Fitting an antibody Fv to a bacterial copper-binding protein

The site posed a problem of mixed chemistry. Its strands carried charged side chains, which are costly to bury without partners, while the neighbouring loop, rich in glycine and methionine, offered mostly bare backbone and flexible, greasy surface. The target was a copper-binding protein from Pseudomonadota, and the binder was an antibody Fv. All structures and outcomes described here came from computation, not from experiment.

The target sequence: MTFLARTLLAAWLAVSFAASSHAQATQTSASADEAMSSGEVRKIDRSAGKLTIKHGPLRNLGMGGMTMAFRVQDPAMLDAVQVGDRIRFVAEQPNGQLTVTRIEKQN

The starting binder: VH: QVQLQQSGAELMNPGASVKISCKSTGYSITDADIEWVKQRPGHGLEWMGEINPEVNKANHNEKFKGKAIFTADASSNTAYMELSSLTSEDSAVYYCARTINTPTYFDNYWGQGTLVTVSA VL: DVLMTQTPLSLPVSLGDQASISCRSSQTLEYKNGPINLEWYLQKPGQSPKLLIYKASNRYSGVPDRVSGSGSGTDFTLKISRVEAEDLGVYYCFQRSFDLSTFGGGTKLEIK

Predicted starting complex, target first:
Amino acid sequence: MTFLARTLLAAWLAVSFAASSHAQATQTSASADEAMSSGEVRKIDRSAGKLTIKHGPLRNLGMGGMTMAFRVQDPAMLDAVQVGDRIRFVAEQPNGQLTVTRIEKQN
Amino acid sequence: QVQLQQSGAELMNPGASVKISCKSTGYSITDADIEWVKQRPGHGLEWMGEINPEVNKANHNEKFKGKAIFTADASSNTAYMELSSLTSEDSAVYYCARTINTPTYFDNYWGQGTLVTVSA
Amino acid sequence: DVLMTQTPLSLPVSLGDQASISCRSSQTLEYKNGPINLEWYLQKPGQSPKLLIYKASNRYSGVPDRVSGSGSGTDFTLKISRVEAEDLGVYYCFQRSFDLSTFGGGTKLEIK
Repeated sequence: MTFLARTLLAAWLAVSFAASSHAQATQTSASADEAMSSGEVRKIDRSAGKLTIKHGPLRNLGMGGMTMAFRVQDPAMLDAVQVGDRIRFVAEQPNGQLTVTRIEKQN
Repeated sequence: QVQLQQSGAELMNPGASVKISCKSTGYSITDADIEWVKQRPGHGLEWMGEINPEVNKANHNEKFKGKAIFTADASSNTAYMELSSLTSEDSAVYYCARTINTPTYFDNYWGQGTLVTVSA
Repeated sequence: DVLMTQTPLSLPVSLGDQASISCRSSQTLEYKNGPINLEWYLQKPGQSPKLLIYKASNRYSGVPDRVSGSGSGTDFTLKISRVEAEDLGVYYCFQRSFDLSTFGGGTKLEIK
């Protein structure tokens, strides 16, 4: 005469850890925004693959606002903007060459 | 030699509008922004904003949105500022200016100023 | 907007004195790898402003050696080592580091 009795342990363990998956990525948005700079497109040189931008601070590169020429990482970026557009963008300096790696038209 | 030559002094009635000009010689007006600066008698310099003359897009100090309109005409090599709904607060000297600021070069040119007097 | 605060508002001097004018910005103008976009202008009565100093410390062409700019972060100084009559007038600092540019309130350099 042996009957297996049951344990109630599982009921309490299932309740308490939905909390661990809510450690969320608020910082991911802030980090991306910190790399973004703003400016106005001044010139598009399709043959050289360059944009001239009058920009505000390039905080990720530690530079103040000025007007500079940048290479583009993707040639399609040259088609996404027009002279006079306000933009948000990321500039990086791979191998010492100023390069736009991300660009968004503002409006 | 680069010069910015501004139009002459204006005596205006309250509520009127005035348009002042800033003509570039020796350099194309489309090569840099034209900035506008206000100076009331006995007061300091106040940056009003700027225009990109190539595409006629302005960037204003918020204080002057709705007061000042910036335009440019590349064919005449001239920038303009129009002031509307004039009051005694608009009595000032207005300057146009041009600055070149690149990694390897800096230069700066000012017009001679245009006096606008709004009668009381 | 970036506020530019100049002190003093008035600076009485004798000819030959050293003069020092302070300009403070409400936000840093200094970046690790780039120039500081701060300028100093002198305006004499009835004249347009004239550039003296660009990028915080560079003398513009024709500006005498007795005029110098310095500073970092938010604090900037214009110095005149030996004041001459041609140095009298109102000095303005100006920042162009952001989308909107701003003048300081001005400092009048005048004879005692």

Numbering runs sequentially along each chain, not by an antibody scheme. Binder residues are marked HC for the heavy chain or LC for the light chain, and all others belong to the target.

Trial 1. Following HC N101W, the binder was predicted to bind more strongly than the starting design. The start had no reliable placement on the target, whereas the new tryptophan in CDR-H3 rested against M66. A broad ring suits a methionine and may have helped this version settle. The substitution was carried forward.

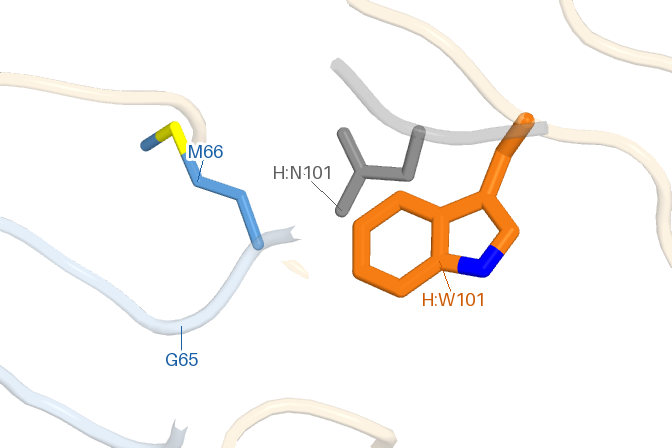
HC N101W is shown near target G65 and M66, with the old side chain gray, the new one orange and target residues blue. Each close-up shows one of several predicted models, with close polar atoms joined by dashes; a bond that most other predictions lack is treated as absent in the text.

Trial 2. After HC V55W and LC S97T, the binder showed a predicted loss in affinity relative to the best design so far. The valine in CDR-H2 had lain against V83, and the serine in CDR-L3 had grazed G56, P57 and G65. The variant could not be placed with confidence. Added bulk may have crowded either spot, but the two effects could not be separated.

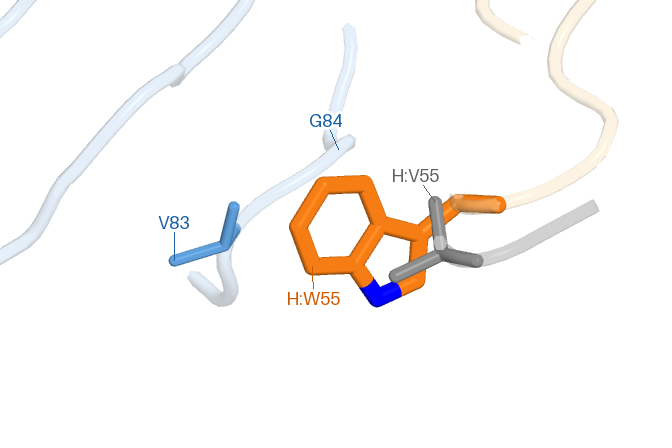
HC V55W is shown with target V83 and G84.

Trial 3. The LC Y31L variant was expected to bind far less avidly than the best design so far. This CDR-L1 tyrosine had covered P57, G62, M63 and G64, and with leucine the binding arrangement became uncertain. A flat ring can lie along proline and exposed glycine backbone, which a branched side chain probably did poorly.

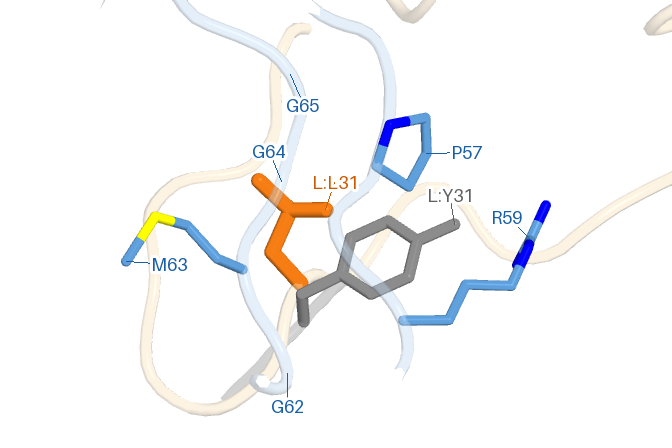
LC Y31L, laid onto the earlier design's pose, is shown with target P57, R59 and G62 through G65.

Trial 4. Following HC N59E, predicted binding was weaker. The CDR-H2 asparagine had leaned on R86. A glutamate might seem a natural partner for arginine, but no dependable complex emerged, and the contacts did not explain why.

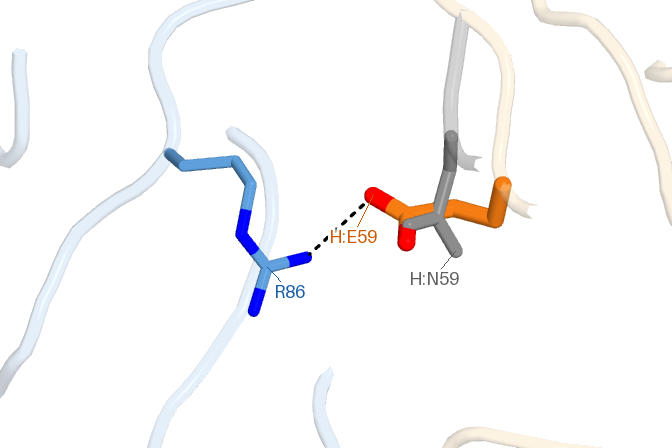
HC N59E is shown with target R86.

Trial 5. After LC Y31H, the binder showed a large loss in predicted affinity. The tyrosine's seat on P57 and G62 through G64 again gave way to an unresolved complex. Histidine kept a ring, though a smaller and more polar one, so aromatic character alone was apparently not enough.

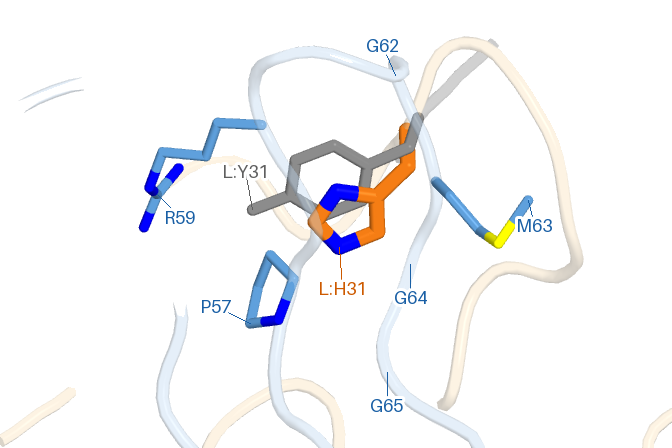
LC Y31H, overlaid on the earlier design's pose, is shown with target P57, R59 and G62 through G65.

Trial 6. The variant with LC Y31R and LC G34S was predicted to bind far less avidly. It could not be docked reliably, having given up both the tyrosine and a CDR-L1 glycine that brushed M66. Losing the tyrosine could have sufficed, judging by the earlier trials, so the serine's effect remained unknown.

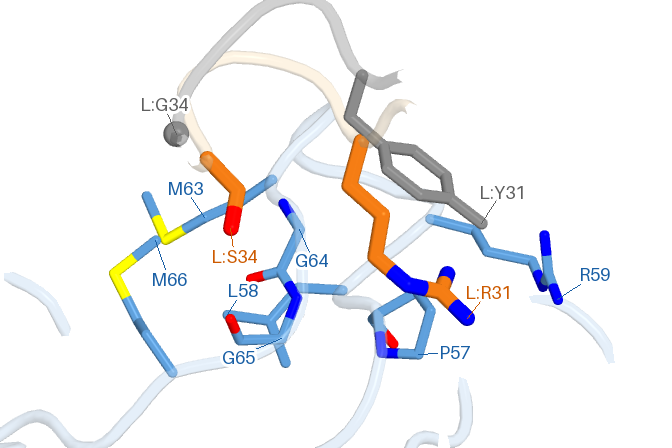
LC Y31R and LC G34S, laid onto the earlier design's pose, are shown with target P57 through R59 and M63 through M66.

Trial 7. Following HC E54L, the binder was predicted to bind far more weakly. The CDR-H2 glutamate had only skimmed R42, yet the leucine variant had no settled placement. Negative charge near that arginine may have helped, but so faint a contact did not account for so large a loss.

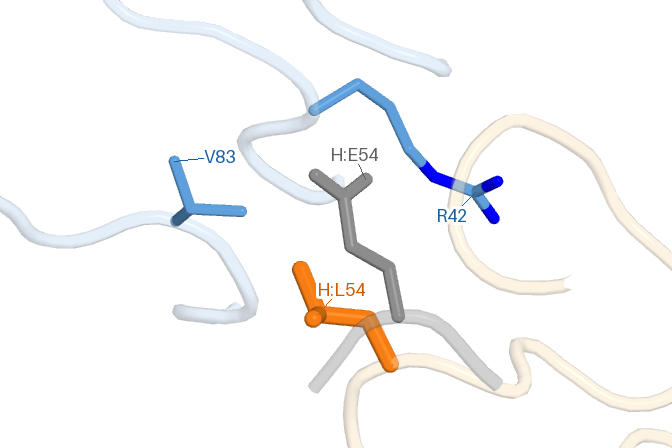
HC E54L is shown with target R42 and V83.

Trial 8. After HC E54Y and HC W101N, computed affinity fell below that of the best design so far. The glutamate near R42 and the tryptophan on M66 were both gone, and the complex was again ill defined. Either change could have been responsible. The design from trial 1 stayed ahead.

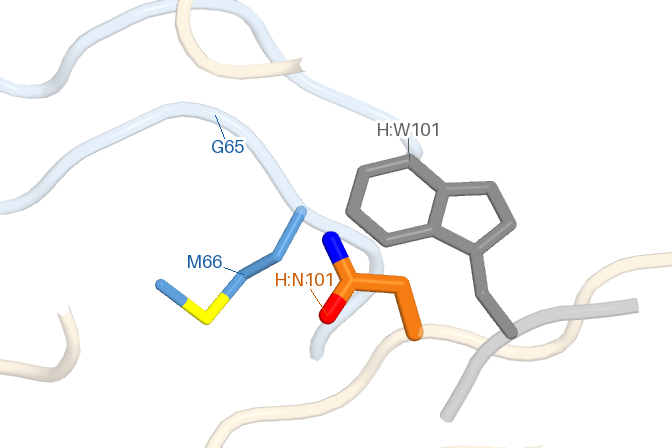
HC W101N is shown with target G65 and M66.

Trial 9. The LC F98L variant was expected to bind far more avidly than the best design so far. The CDR-L3 phenylalanine had sat on P57, whereas leucine nestled among S38, K54, H55, G56 and R86. The smaller side chain probably fitted against the strands where a rigid ring could not. Meanwhile HC K57 traded its salt bridge with D85 for a hydrogen bond to the G84 backbone. The leucine was kept.

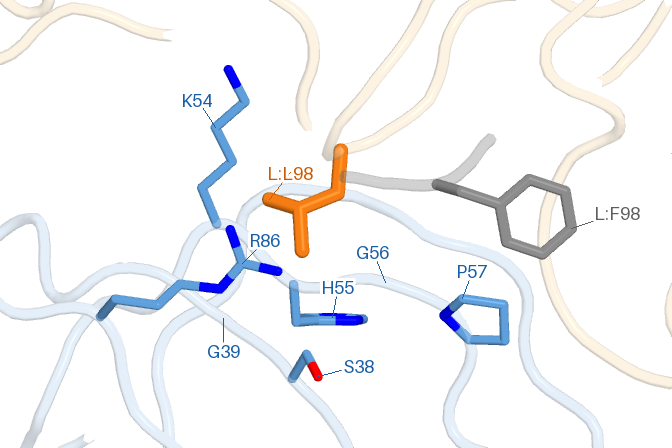
LC F98L is shown with target S38, G39, K54 through P57 and R86.

Trial 10. Following HC D33L, predicted binding was far weaker. The CDR-H1 aspartate had formed salt bridges with R42 and K54, and leucine merely pressed against them. That presumably left their charges covered without a polar partner. New packing of HC K57 on G84 and LC L98 on G39 did not compensate.

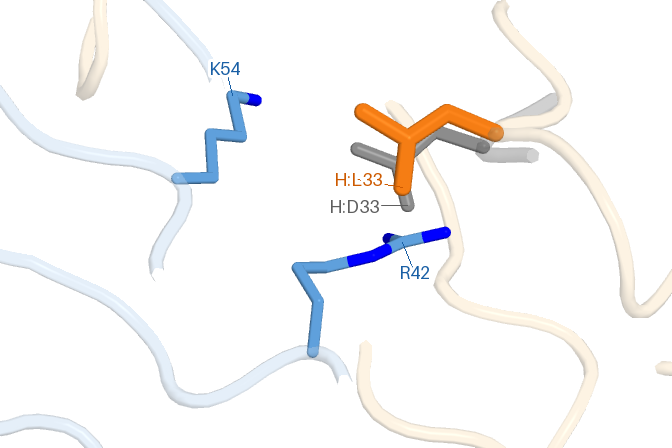
HC D33L is shown with target R42 and K54.

Trial 11. After HC K57N, predicted affinity was about level with the best design so far. Asparagine made the same hydrogen bond to the G84 backbone as the CDR-H2 lysine, suggesting that this contact needed no positive charge. With nothing gained, lysine stayed.

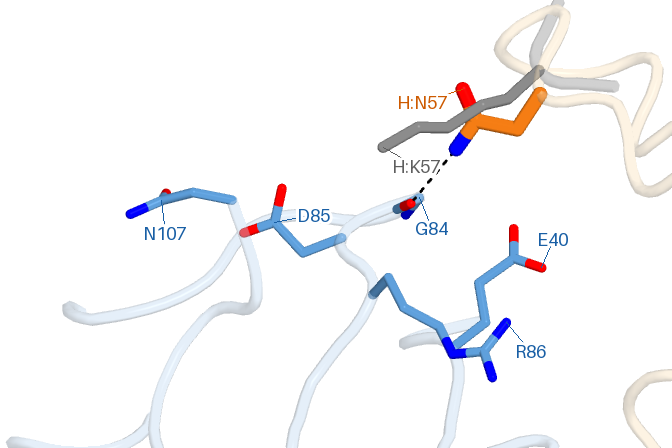
HC K57N is shown with target E40, G84, D85, R86 and N107.

Trial 12. The variant with HC T30P and HC D33N was predicted to bind more avidly. In CDR-H1, neither threonine nor proline at HC position 30 touched the target steadily. HC N33 replaced the salt bridges to R42 and K54 with hydrogen bonds to E40 and R42, plausibly because an amide can serve both an acid and a base. Further off, LC G34 gained a backbone-to-backbone hydrogen bond with G64, and LC P35 settled against that glycine. Neither substitution was tested alone, and both were carried forward.

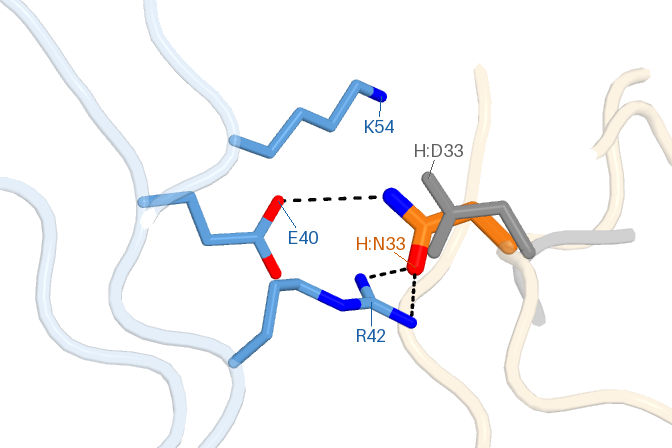
HC D33N is shown with target E40, R42 and K54.

Trial 13. Following HC W101N and HC Y105E, the binder was predicted to bind more strongly. The tryptophan had by now spread over K54, G65 and M66, with its backbone hydrogen-bonded to that of T67. Asparagine retained the M66 contact and the backbone bond, so the ring seemed dispensable in this setting. HC position 105, also in CDR-H3, had no lasting contact before or after, and the contacts left the gain unexplained. The pair was kept.

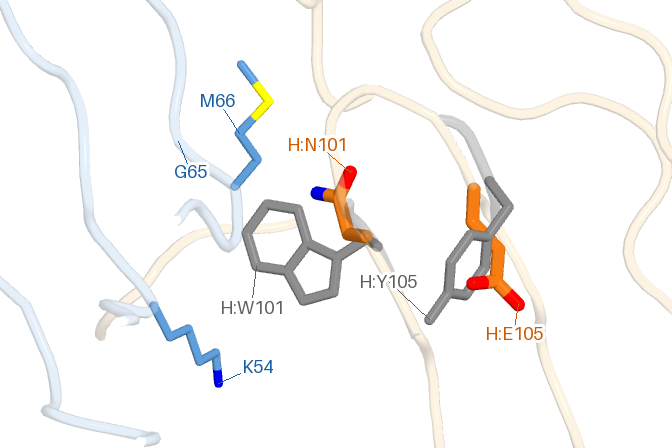
HC W101N and HC Y105E are shown with target K54, G65 and M66.

Trial 14. After HC D31W and LC D99E, the binder showed a large loss in predicted affinity. The CDR-H1 aspartate had formed a salt bridge with R42, while tryptophan lay against that arginine and hydrogen-bonded to it through its backbone. HC N33 lost its bond to E40, although HC V55 gained contact with G84. In CDR-L3, either acid bridged to R86. The disturbance around R42 therefore looked the likelier cause, though it was not isolated.

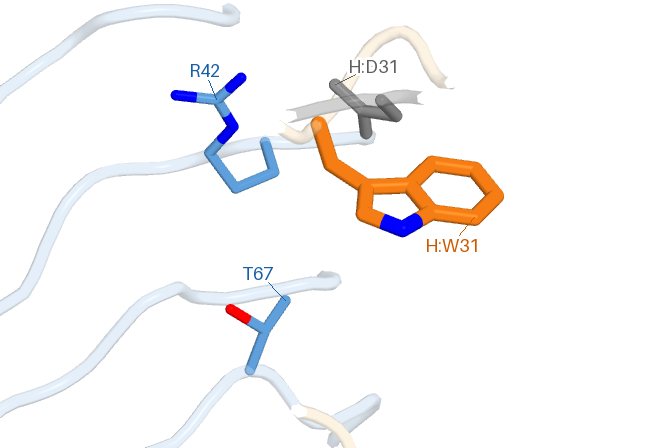
HC D31W is shown with target R42 and T67.

Trial 15. The HC E50Y variant was expected to bind far less avidly. The CDR-H2 glutamate had formed a salt bridge with K54, whereas tyrosine found no steady partner. The binder shifted, HC D31 lost its bridge to R42, and LC L98 left H55 and R86. The glutamate had probably helped hold both chains in register.

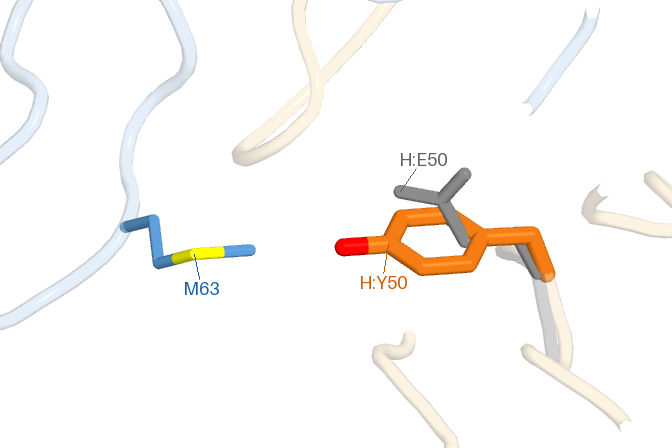
HC E50Y is shown with target M63, with the old binder laid onto the new pose.

The best design overall came from trial 13. It differed from the start by HC T30P, HC D33N, HC Y105E and LC F98L, with HC position 101 back at asparagine. It had a confidently modelled interface and was predicted to bind far more strongly than the start.

The final binder: VH: QVQLQQSGAELMNPGASVKISCKSTGYSIPDANIEWVKQRPGHGLEWMGEINPEVNKANHNEKFKGKAIFTADASSNTAYMELSSLTSEDSAVYYCARTINTPTEFDNYWGQGTLVTVSA VL: DVLMTQTPLSLPVSLGDQASISCRSSQTLEYKNGPINLEWYLQKPGQSPKLLIYKASNRYSGVPDRVSGSGSGTDFTLKISRVEAEDLGVYYCFQRSLDLSTFGGGTKLEIK

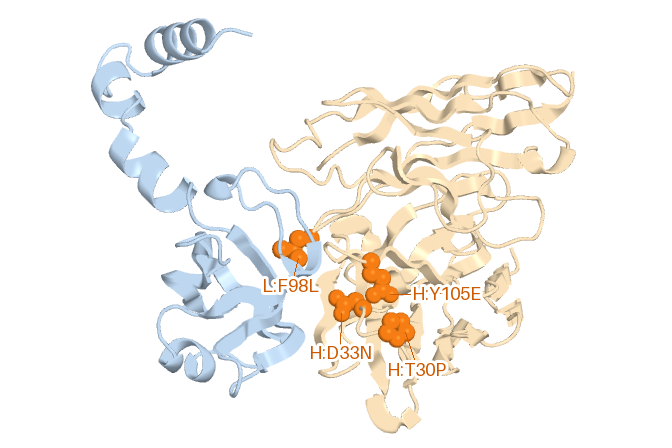
The whole final complex is shown with the target pale blue, the binder pale orange and side chains that differ from the start as orange spheres.

On the charged strands, the predictions favored polar partners: acids at HC D31 for R42, HC E50 for K54 and LC D99 for R86, and amides at HC N33 and HC N52 for E40. HC K57 bridged to D85 in the final model, though asparagine had served about as well earlier. Compact hydrophobic side chains filled in, with LC L98 beside K54 and H55, and HC V55 on V83.

Along the glycine and methionine stretch, the predictions favored the broad ring of LC Y31, backed by CDR-L1 hydrogen bonds to the backbone of L61, G62, G64 and G65. HC N101 and HC P103 covered M66, with the former also pairing with the T67 backbone. The changes to avoid, by these predictions, were replacing LC Y31, restoring phenylalanine at LC position 98, putting an acid at HC position 59, and trading the polar residues near R42 and K54 for greasy or bulky ones.